Substitutions in a nanobody against THEM4

The site on acyl-coenzyme A thioesterase THEM4, from Acidobacteriaceae, posed a mixed chemical problem. Hydrophobic side chains and exposed backbone lay among loops rich in acidic residues, so a binder had to cover the nonpolar surface while finding partners for the polar groups it took from water. All structures and outcomes described here were computed, and none was measured.

Target sequence: MTKNTEPPAHPWKPLSHGAPNRCFGCSQTNEVGLRLEFAACEDGTVTAEAMIGDQYEGPPGFVHGGIIATLLDEAMSKANRAHGEIAVTRQLHVEYLHPVPSDEVVRIEGRVERAEGRKLWTMGRILNQSGKELTTAKGFFIALRKATADSLRRE

Starting nanobody: QVQLVETGGGLVQPGGSLRLSCTASGFTISKYIMNWVRQAPGKGLEWLSGIGSRLGRAYYADSVKGRFTISRDNAKNTLYLQMNSLQPDDTAVYFCARNHGVSFPSSYDYWGQGTQVTVSS

Modelled complex:
Amino acid sequence: MTKNTEPPAHPWKPLSHGAPNRCFGCSQTNEVGLRLEFAACEDGTVTAEAMIGDQYEGPPGFVHGGIIATLLDEAMSKANRAHGEIAVTRQLHVEYLHPVPSDEVVRIEGRVERAEGRKLWTMGRILNQSGKELTTAKGFFIALRKATADSLRRE
Amino acid sequence: QVQLVETGGGLVQPGGSLRLSCTASGFTISKYIMNWVRQAPGKGLEWLSGIGSRLGRAYYADSVKGRFTISRDNAKNTLYLQMNSLQPDDTAVYFCARNHGVSFPSSYDYWGQGTQVTVSS
Repeated sequence: MTKNTEPPAHPWKPLSHGAPNRCFGCSQTNEVGLRLEFAACEDGTVTAEAMIGDQYEGPPGFVHGGIIATLLDEAMSKANRAHGEIAVTRQLHVEYLHPVPSDEVVRIEGRVERAEGRKLWTMGRILNQSGKELTTAKGFFIALRKATADSLRRE
Repeated sequence: QVQLVETGGGLVQPGGSLRLSCTASGFTISKYIMNWVRQAPGKGLEWLSGIGSRLGRAYYADSVKGRFTISRDNAKNTLYLQMNSLQPDDTAVYFCARNHGVSFPSSYDYWGQGTQVTVSS
């Protein structure tokens, strides 16, 4: 809200994640998408905090395993962007250690572990608020082109 | 038409209490993550509290934890914020806001015009 009587503009502008698209995971304009937003940390980890509503459940009370995989793939893709690469998923391996409860806040992380030429090996994980790992993932990605510096740092 | 209307603001002395209401139309409030945010004069927006969709788990910013309580009445399609132990730093326009996607707590697609809360002796 402003200091005056005029209606406010939308108060939070999402960070740019590259060219406009309809990505199910992170597009801000996809009406049925997750609209995830990530921030980069100094140590190269990208993070998001999310609360996954009950419309995304698999078993009652718990987030669907496919939605969990989408969250992790998106985190790892953003880590690749923070590492300088726009890449596509070649392999994704997910370990479902504990259920992810719906309507509970989780932290989603991604980090590049190794990069060689066009190949990136990236990890992801989902943590609850006490820091317990609920799901972990490893991904193998192929870089298509370089990311611009502005795609993750613009405010 | 999605619409959110905040009411219940006003002038209150330090240490006082207010209860804000937010009546929603055009959608079912319990199917969305709902939030309270505020904007103090000359400041940016500050997230205060959120409530999950069907299960209704409540979350709070550290600055208001223990003093503010978010709740809702699904039959009335109304969100509430009970504010206790109000201090001058709580002076702001208060908004209810519908969460945009799954990122929490900083992404909203609809909010109302707000209601003014002024804490002054």

Numbering runs sequentially along each chain rather than by an antibody scheme. At the start, the nanobody's CDR3 loop paired its backbone with the target's through Val102 and Phe104, while CDR2 faced target Asp54, Asp103 and Glu104. Each candidate was made by substitution in the working design, the best nanobody so far, and compared with it.

1. Together, p.Gly56Lys, p.Tyr59Val, p.Val102Ala and p.Ser107Arg were expected to hurt badly. The candidate could not be placed reliably on the target. Tyr59 had covered target Met51 and Val105, and Val102 had nestled among target Leu34, Leu36, Ala50 and Ile52, whereas the other two positions were peripheral. Lost hydrophobic packing was a plausible cause, though no substitution was isolated.

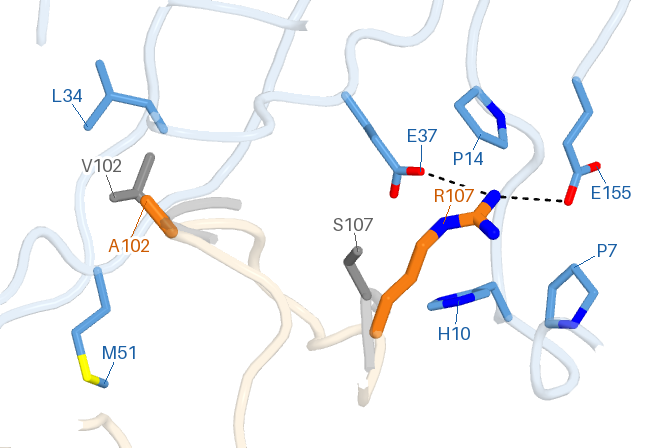
The substitutions p.Val102Ala and p.Ser107Arg, with old side chains gray, new ones orange and target residues, including Leu34, Glu37 and Met51, blue. Throughout, dashed lines are the polar contacts of just the one model drawn; only those that persist from model to model count as bonds in the text.

2. The substitution p.Ser106Thr was expected to make little difference. Serine had grazed target Glu37 and threonine grazed target His10, exchanging one marginal contact for another.

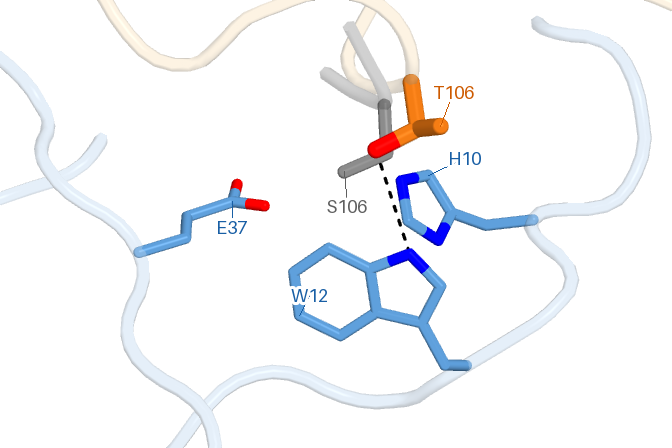
A view of p.Ser106Thr with target His10, Trp12 and Glu37.

3. No real change was expected from p.Ser103Asn. Asparagine kept serine's hydrogen bond to the backbone of target Glu37, added one to that of target Arg35 and rested against target Leu36. The extra contacts brought no evident advantage.

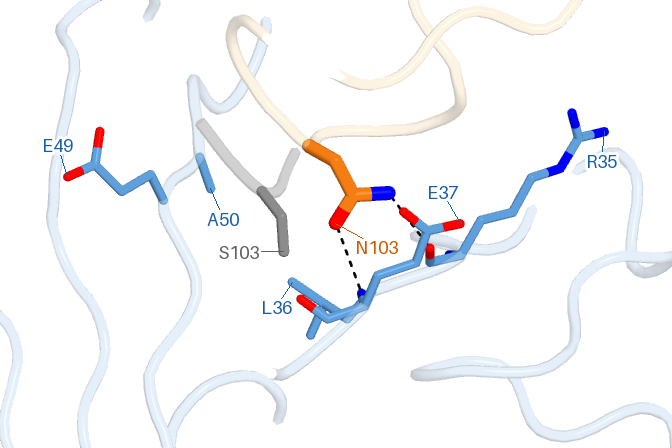
The site of p.Ser103Asn, with target Arg35, Leu36 and Glu37.

4. Pairing p.Ser106Thr with p.Tyr108Phe was expected to be neutral. The nanobody shifted, and Thr106 hydrogen-bonded to target Glu37, while position 108 lost its faint contact with target His10 and Trp12.

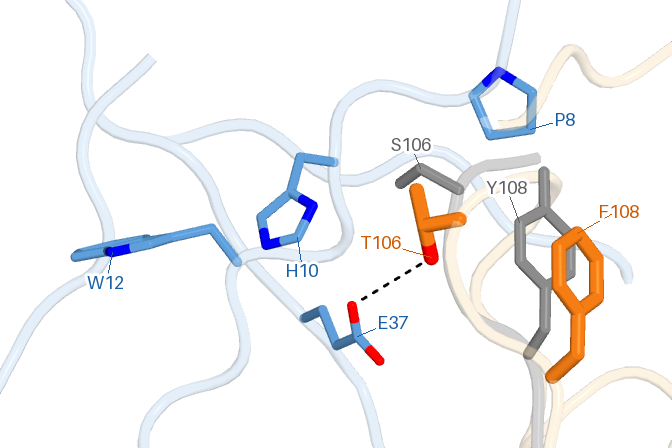
Both p.Ser106Thr and p.Tyr108Phe, with target His10, Trp12 and Glu37.

5. On its own, p.Gly101Arg was expected to hurt severely. Glycine had lightly touched target Leu34 and Arg35, and with arginine no dependable complex emerged. A long, positive side chain may have lacked room there or been repelled by target Arg35.

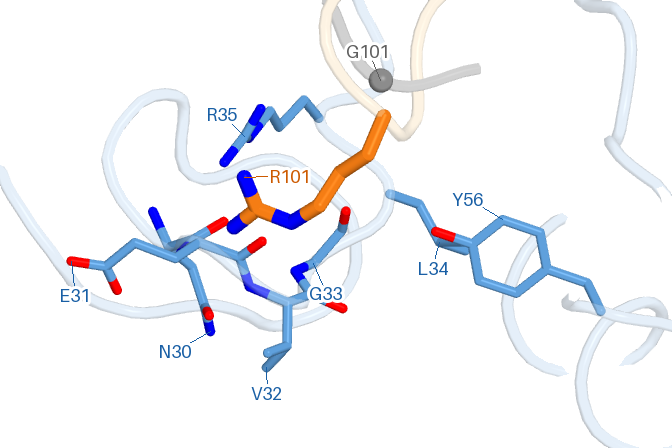
The p.Gly101Arg candidate laid onto the earlier pose, with target Leu34, Arg35 and Tyr56.

6. The combination of p.Ile29Phe, p.Asn99Gln, p.Ser103Asn and p.Ser106Thr was expected to help, and it became the working design. In a shifted pose, Thr106 lay against target Pro11 and Trp12 and made a backbone hydrogen bond to target His10. Asn103 added packing with target Leu36, while His100 lost its bond to the backbone of target Gln28. Positions 29 and 99 had no lasting target contact. Because the other two substitutions had each been neutral alone, the gain may have come from their combination or from indirect effects on loop shape.

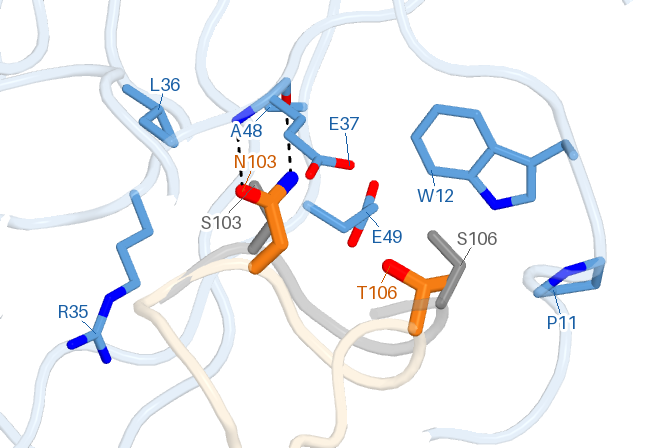
Both p.Ser103Asn and p.Ser106Thr, with target Pro11, Trp12, Leu36 and Glu37.

7. Removing a side chain with p.His100Gly was expected to help, and the change was carried forward. Histidine had pressed against target Arg35, which glycine only brushed, and nanobody Asp109 now formed a salt bridge with that arginine. Clearing the ring may have let the charges meet, although some packing with target Pro8 and Pro11 was lost.

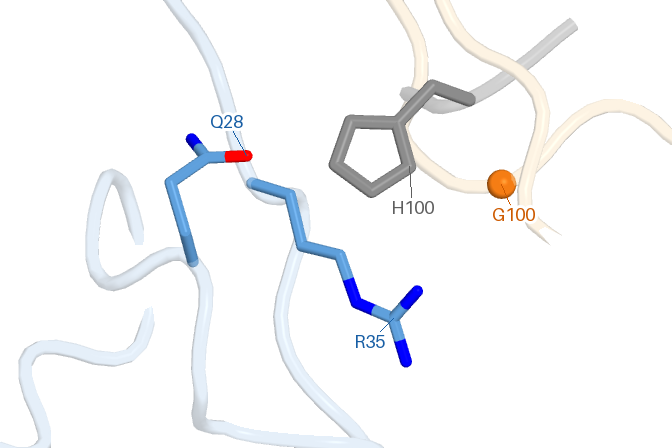
A view of p.His100Gly with target Gln28 and Arg35.

8. A candidate carrying p.Lys31Arg and p.Phe104Trp was expected to hurt. Position 31 still skimmed target Asp54 and Gln55. Tryptophan kept phenylalanine's backbone pairing with target Glu49 and its packing against target Ala50, Met51 and Val105, so the contacts left the decline unexplained.

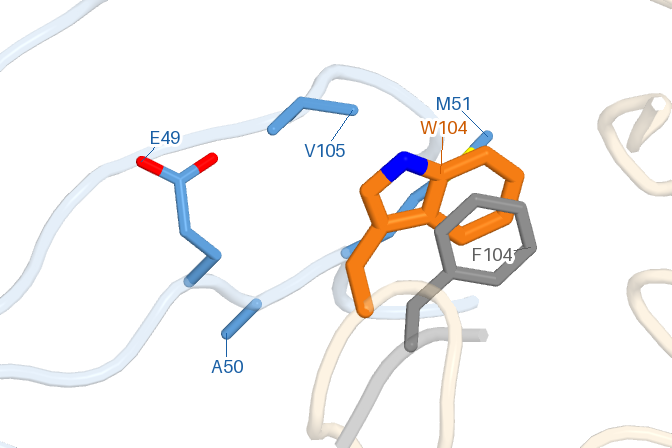
The site of p.Phe104Trp, with target Glu49, Ala50, Met51 and Val105.

9. The substitution p.Leu55Arg was expected neither to help nor to hurt. A light touch on target Asp103 became a backbone hydrogen bond, but the new positive charge formed no salt bridge.

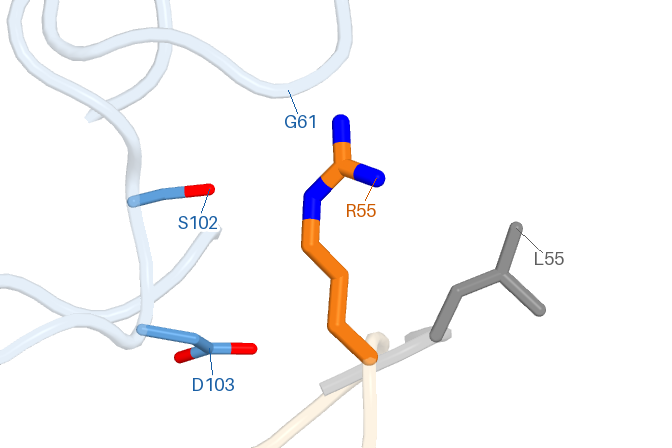
A view of p.Leu55Arg with target Gly61, Ser102 and Asp103.

10. Introducing p.Gly52Asp was expected to hurt greatly. Glycine had sat at the edge of target Met51 and Asp103, and aspartate put a negative charge beside the latter. The nanobody moved, losing backbone hydrogen bonds from Ser53 to target Asp103 and from Tyr59 to target Val105. Repulsion, perhaps with crowding, was the likely cause.

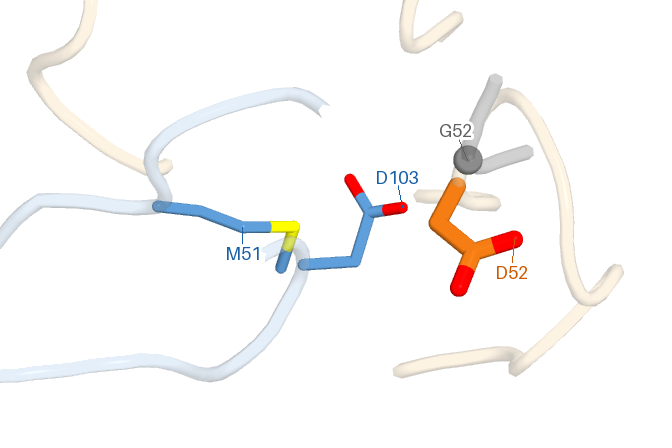
The site of p.Gly52Asp, with target Met51 and Asp103.

11. Little effect was expected from p.Arg57Ile. Isoleucine gave up the salt bridge to target Glu104 but still leaned against that residue, and some packing appeared elsewhere. The ion pair seemed dispensable, as is common where water competes for the charges.

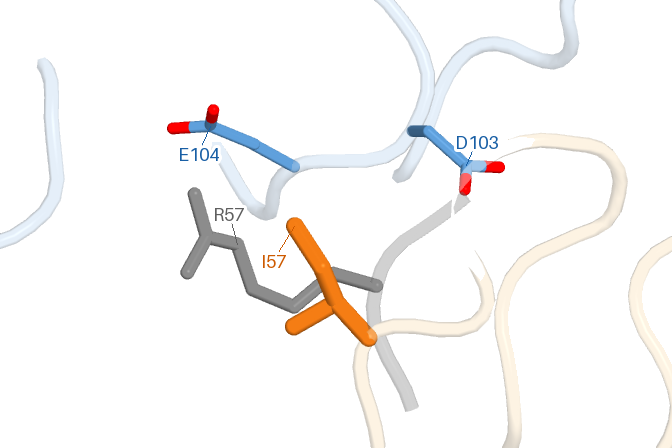
A view of p.Arg57Ile with target Asp103 and Glu104.

12. The single substitution p.Phe104Leu was expected to hurt badly. Leucine retained the backbone pairing with target Glu49 and the same packing partners, yet the pose changed and nanobody Arg54 lost its salt bridge to target Asp54. The flat ring may have seated the loop in a way that a smaller, branched side chain could not.

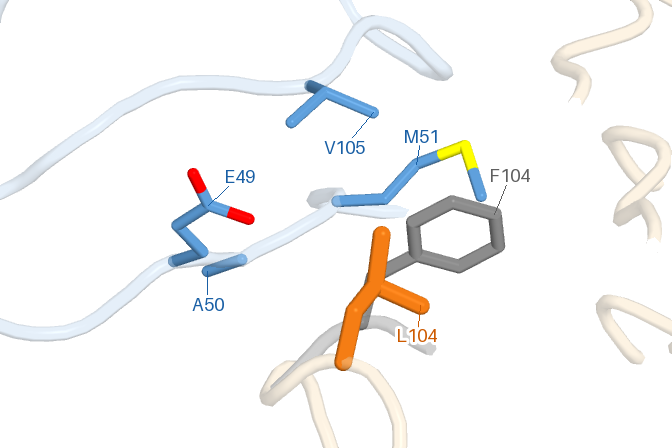
The site of p.Phe104Leu, with target Glu49, Ala50, Met51 and Val105.

13. Together, p.Tyr32His and p.Pro105Gly were expected to help, and both entered the working design. Tyr32 had grazed target Gln55, but neither new residue held a target contact. Elsewhere, nanobody Lys31 replaced Arg54 as the salt-bridge partner of target Asp54, Arg54 hydrogen-bonded to target Ser102, and Asp109 lost its bridge to target Arg35. The benefit was probably indirect, perhaps through loop adjustment, and could not be assigned to either substitution.

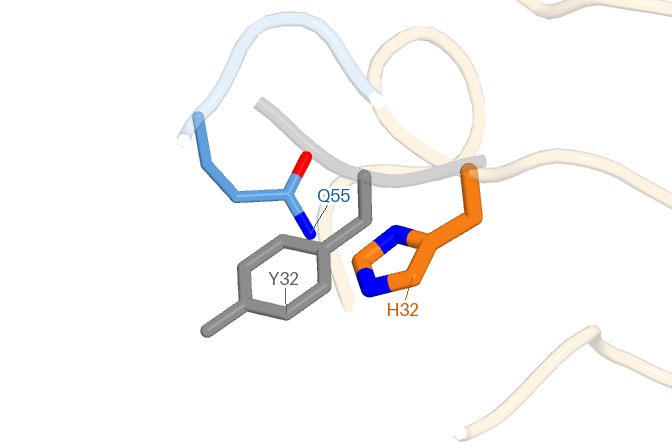
A view of p.Tyr32His with target Gln55.

14. The set p.Asn103Gln, p.Phe104Leu, p.Thr106Asp and p.Tyr110Phe was expected to hurt severely. Gln103 preserved the contacts with target Glu37, but Leu104 lost target Ala50 and Met51, and Phe110 lost target Met1. Position 106 left target Trp12 and brought a like charge near target Glu37. Leucine had already been costly alone, and repulsion may have added to the damage.

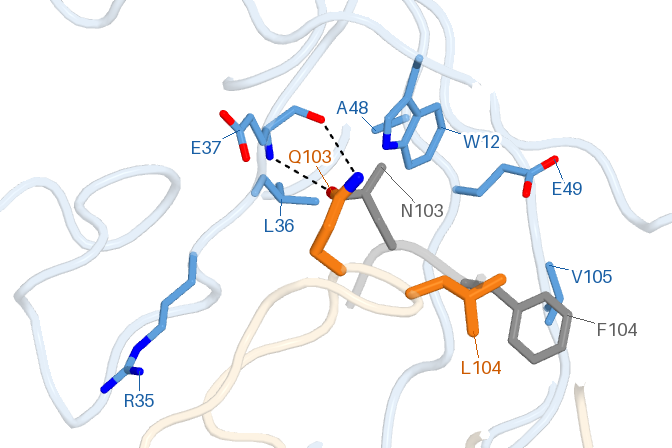
Both p.Asn103Gln and p.Phe104Leu, with target Glu37, Glu49 and Val105.

15. Tried alone, p.Phe104Trp was expected to hurt greatly. Tryptophan kept the old contacts and added packing against target Glu49, but the nanobody shifted. Taken with the leucine result, this suggested that the site favored phenylalanine's particular size and shape over hydrophobic bulk in general.

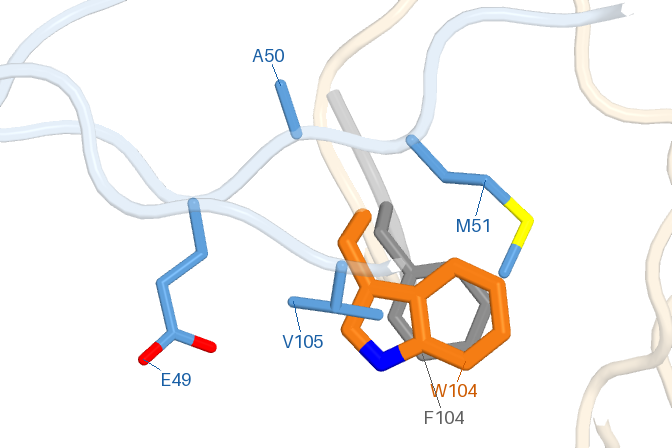
A view of p.Phe104Trp with target Glu49, Ala50, Met51 and Val105.

16. The candidate with p.Asn103His was expected to hurt. Histidine maintained the contacts with target Glu37 and added a hydrogen bond to the backbone of target Glu49. These contacts did not account for the setback, though the rigid ring may have fitted less comfortably.

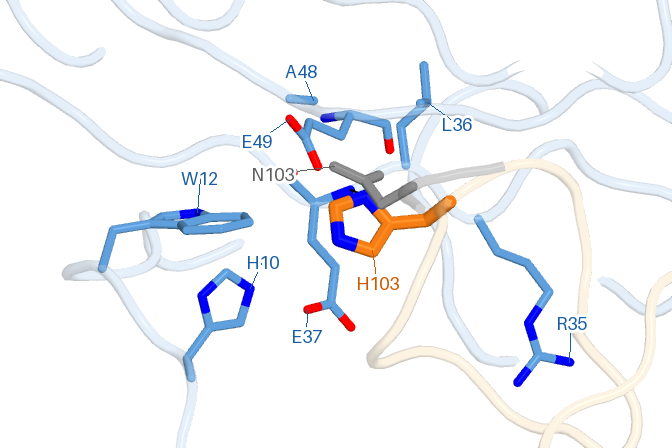
The site of p.Asn103His, with target Leu36, Glu37 and Glu49.

17. Combining p.Gly52Tyr, p.Tyr59Lys, p.Phe104Val and p.Tyr110Phe was expected to hurt badly. Tyr52 settled against target Met51 and Val105, while positions 59 and 104 both lost that methionine and position 110 lost target Met1. Also gone were the hydrogen bonds from Tyr59 to target Val105 and from Ser53 to target Asp103, and Lys31's bridge to target Asp54. The new ring may have displaced its neighbors, but no single cause could be separated.

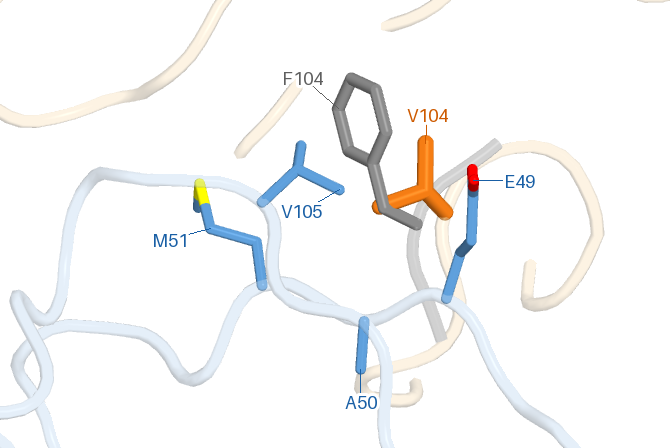
A view of p.Phe104Val with target Glu49, Ala50, Met51 and Val105.

Candidate 13 was the best overall, predicted to be far better than the start and modelled with a confident interface. It carried p.Ile29Phe, p.Tyr32His, p.Asn99Gln, p.His100Gly, p.Ser103Asn, p.Pro105Gly and p.Ser106Thr.

Final nanobody: QVQLVETGGGLVQPGGSLRLSCTASGFTFSKHIMNWVRQAPGKGLEWLSGIGSRLGRAYYADSVKGRFTISRDNAKNTLYLQMNSLQPDDTAVYFCARQGGVNFGTSYDYWGQGTQVTVSS

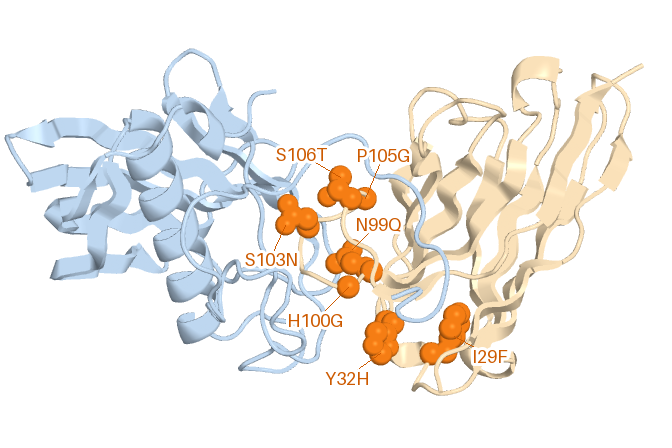
The whole final complex, with the target pale blue, the nanobody pale orange and side chains that differ from the start as orange spheres.

The predictions favored a hydrophobic center secured by backbone hydrogen bonds: nanobody Val102 paired with target Leu34 and Met51, Phe104 paired with target Glu49, and Tyr59 covering target Met51 and Val105. The preference for phenylalanine at 104 was clearest, since positions 59 and 102 were changed only in groups. Around this center, the favored design offered Lys31, Ser53 and Arg54 to the target's acidic loops, a modest polar side chain at 103 to target Glu37, and Thr106 to target Trp12. Nanobody positions 55 and 57 tolerated change. The predictions favored glycine at 52, 100 and 101, and argued against resizing Phe104, placing histidine at 103, or bringing like charges near target Asp103 and possibly target Glu37 and Arg35.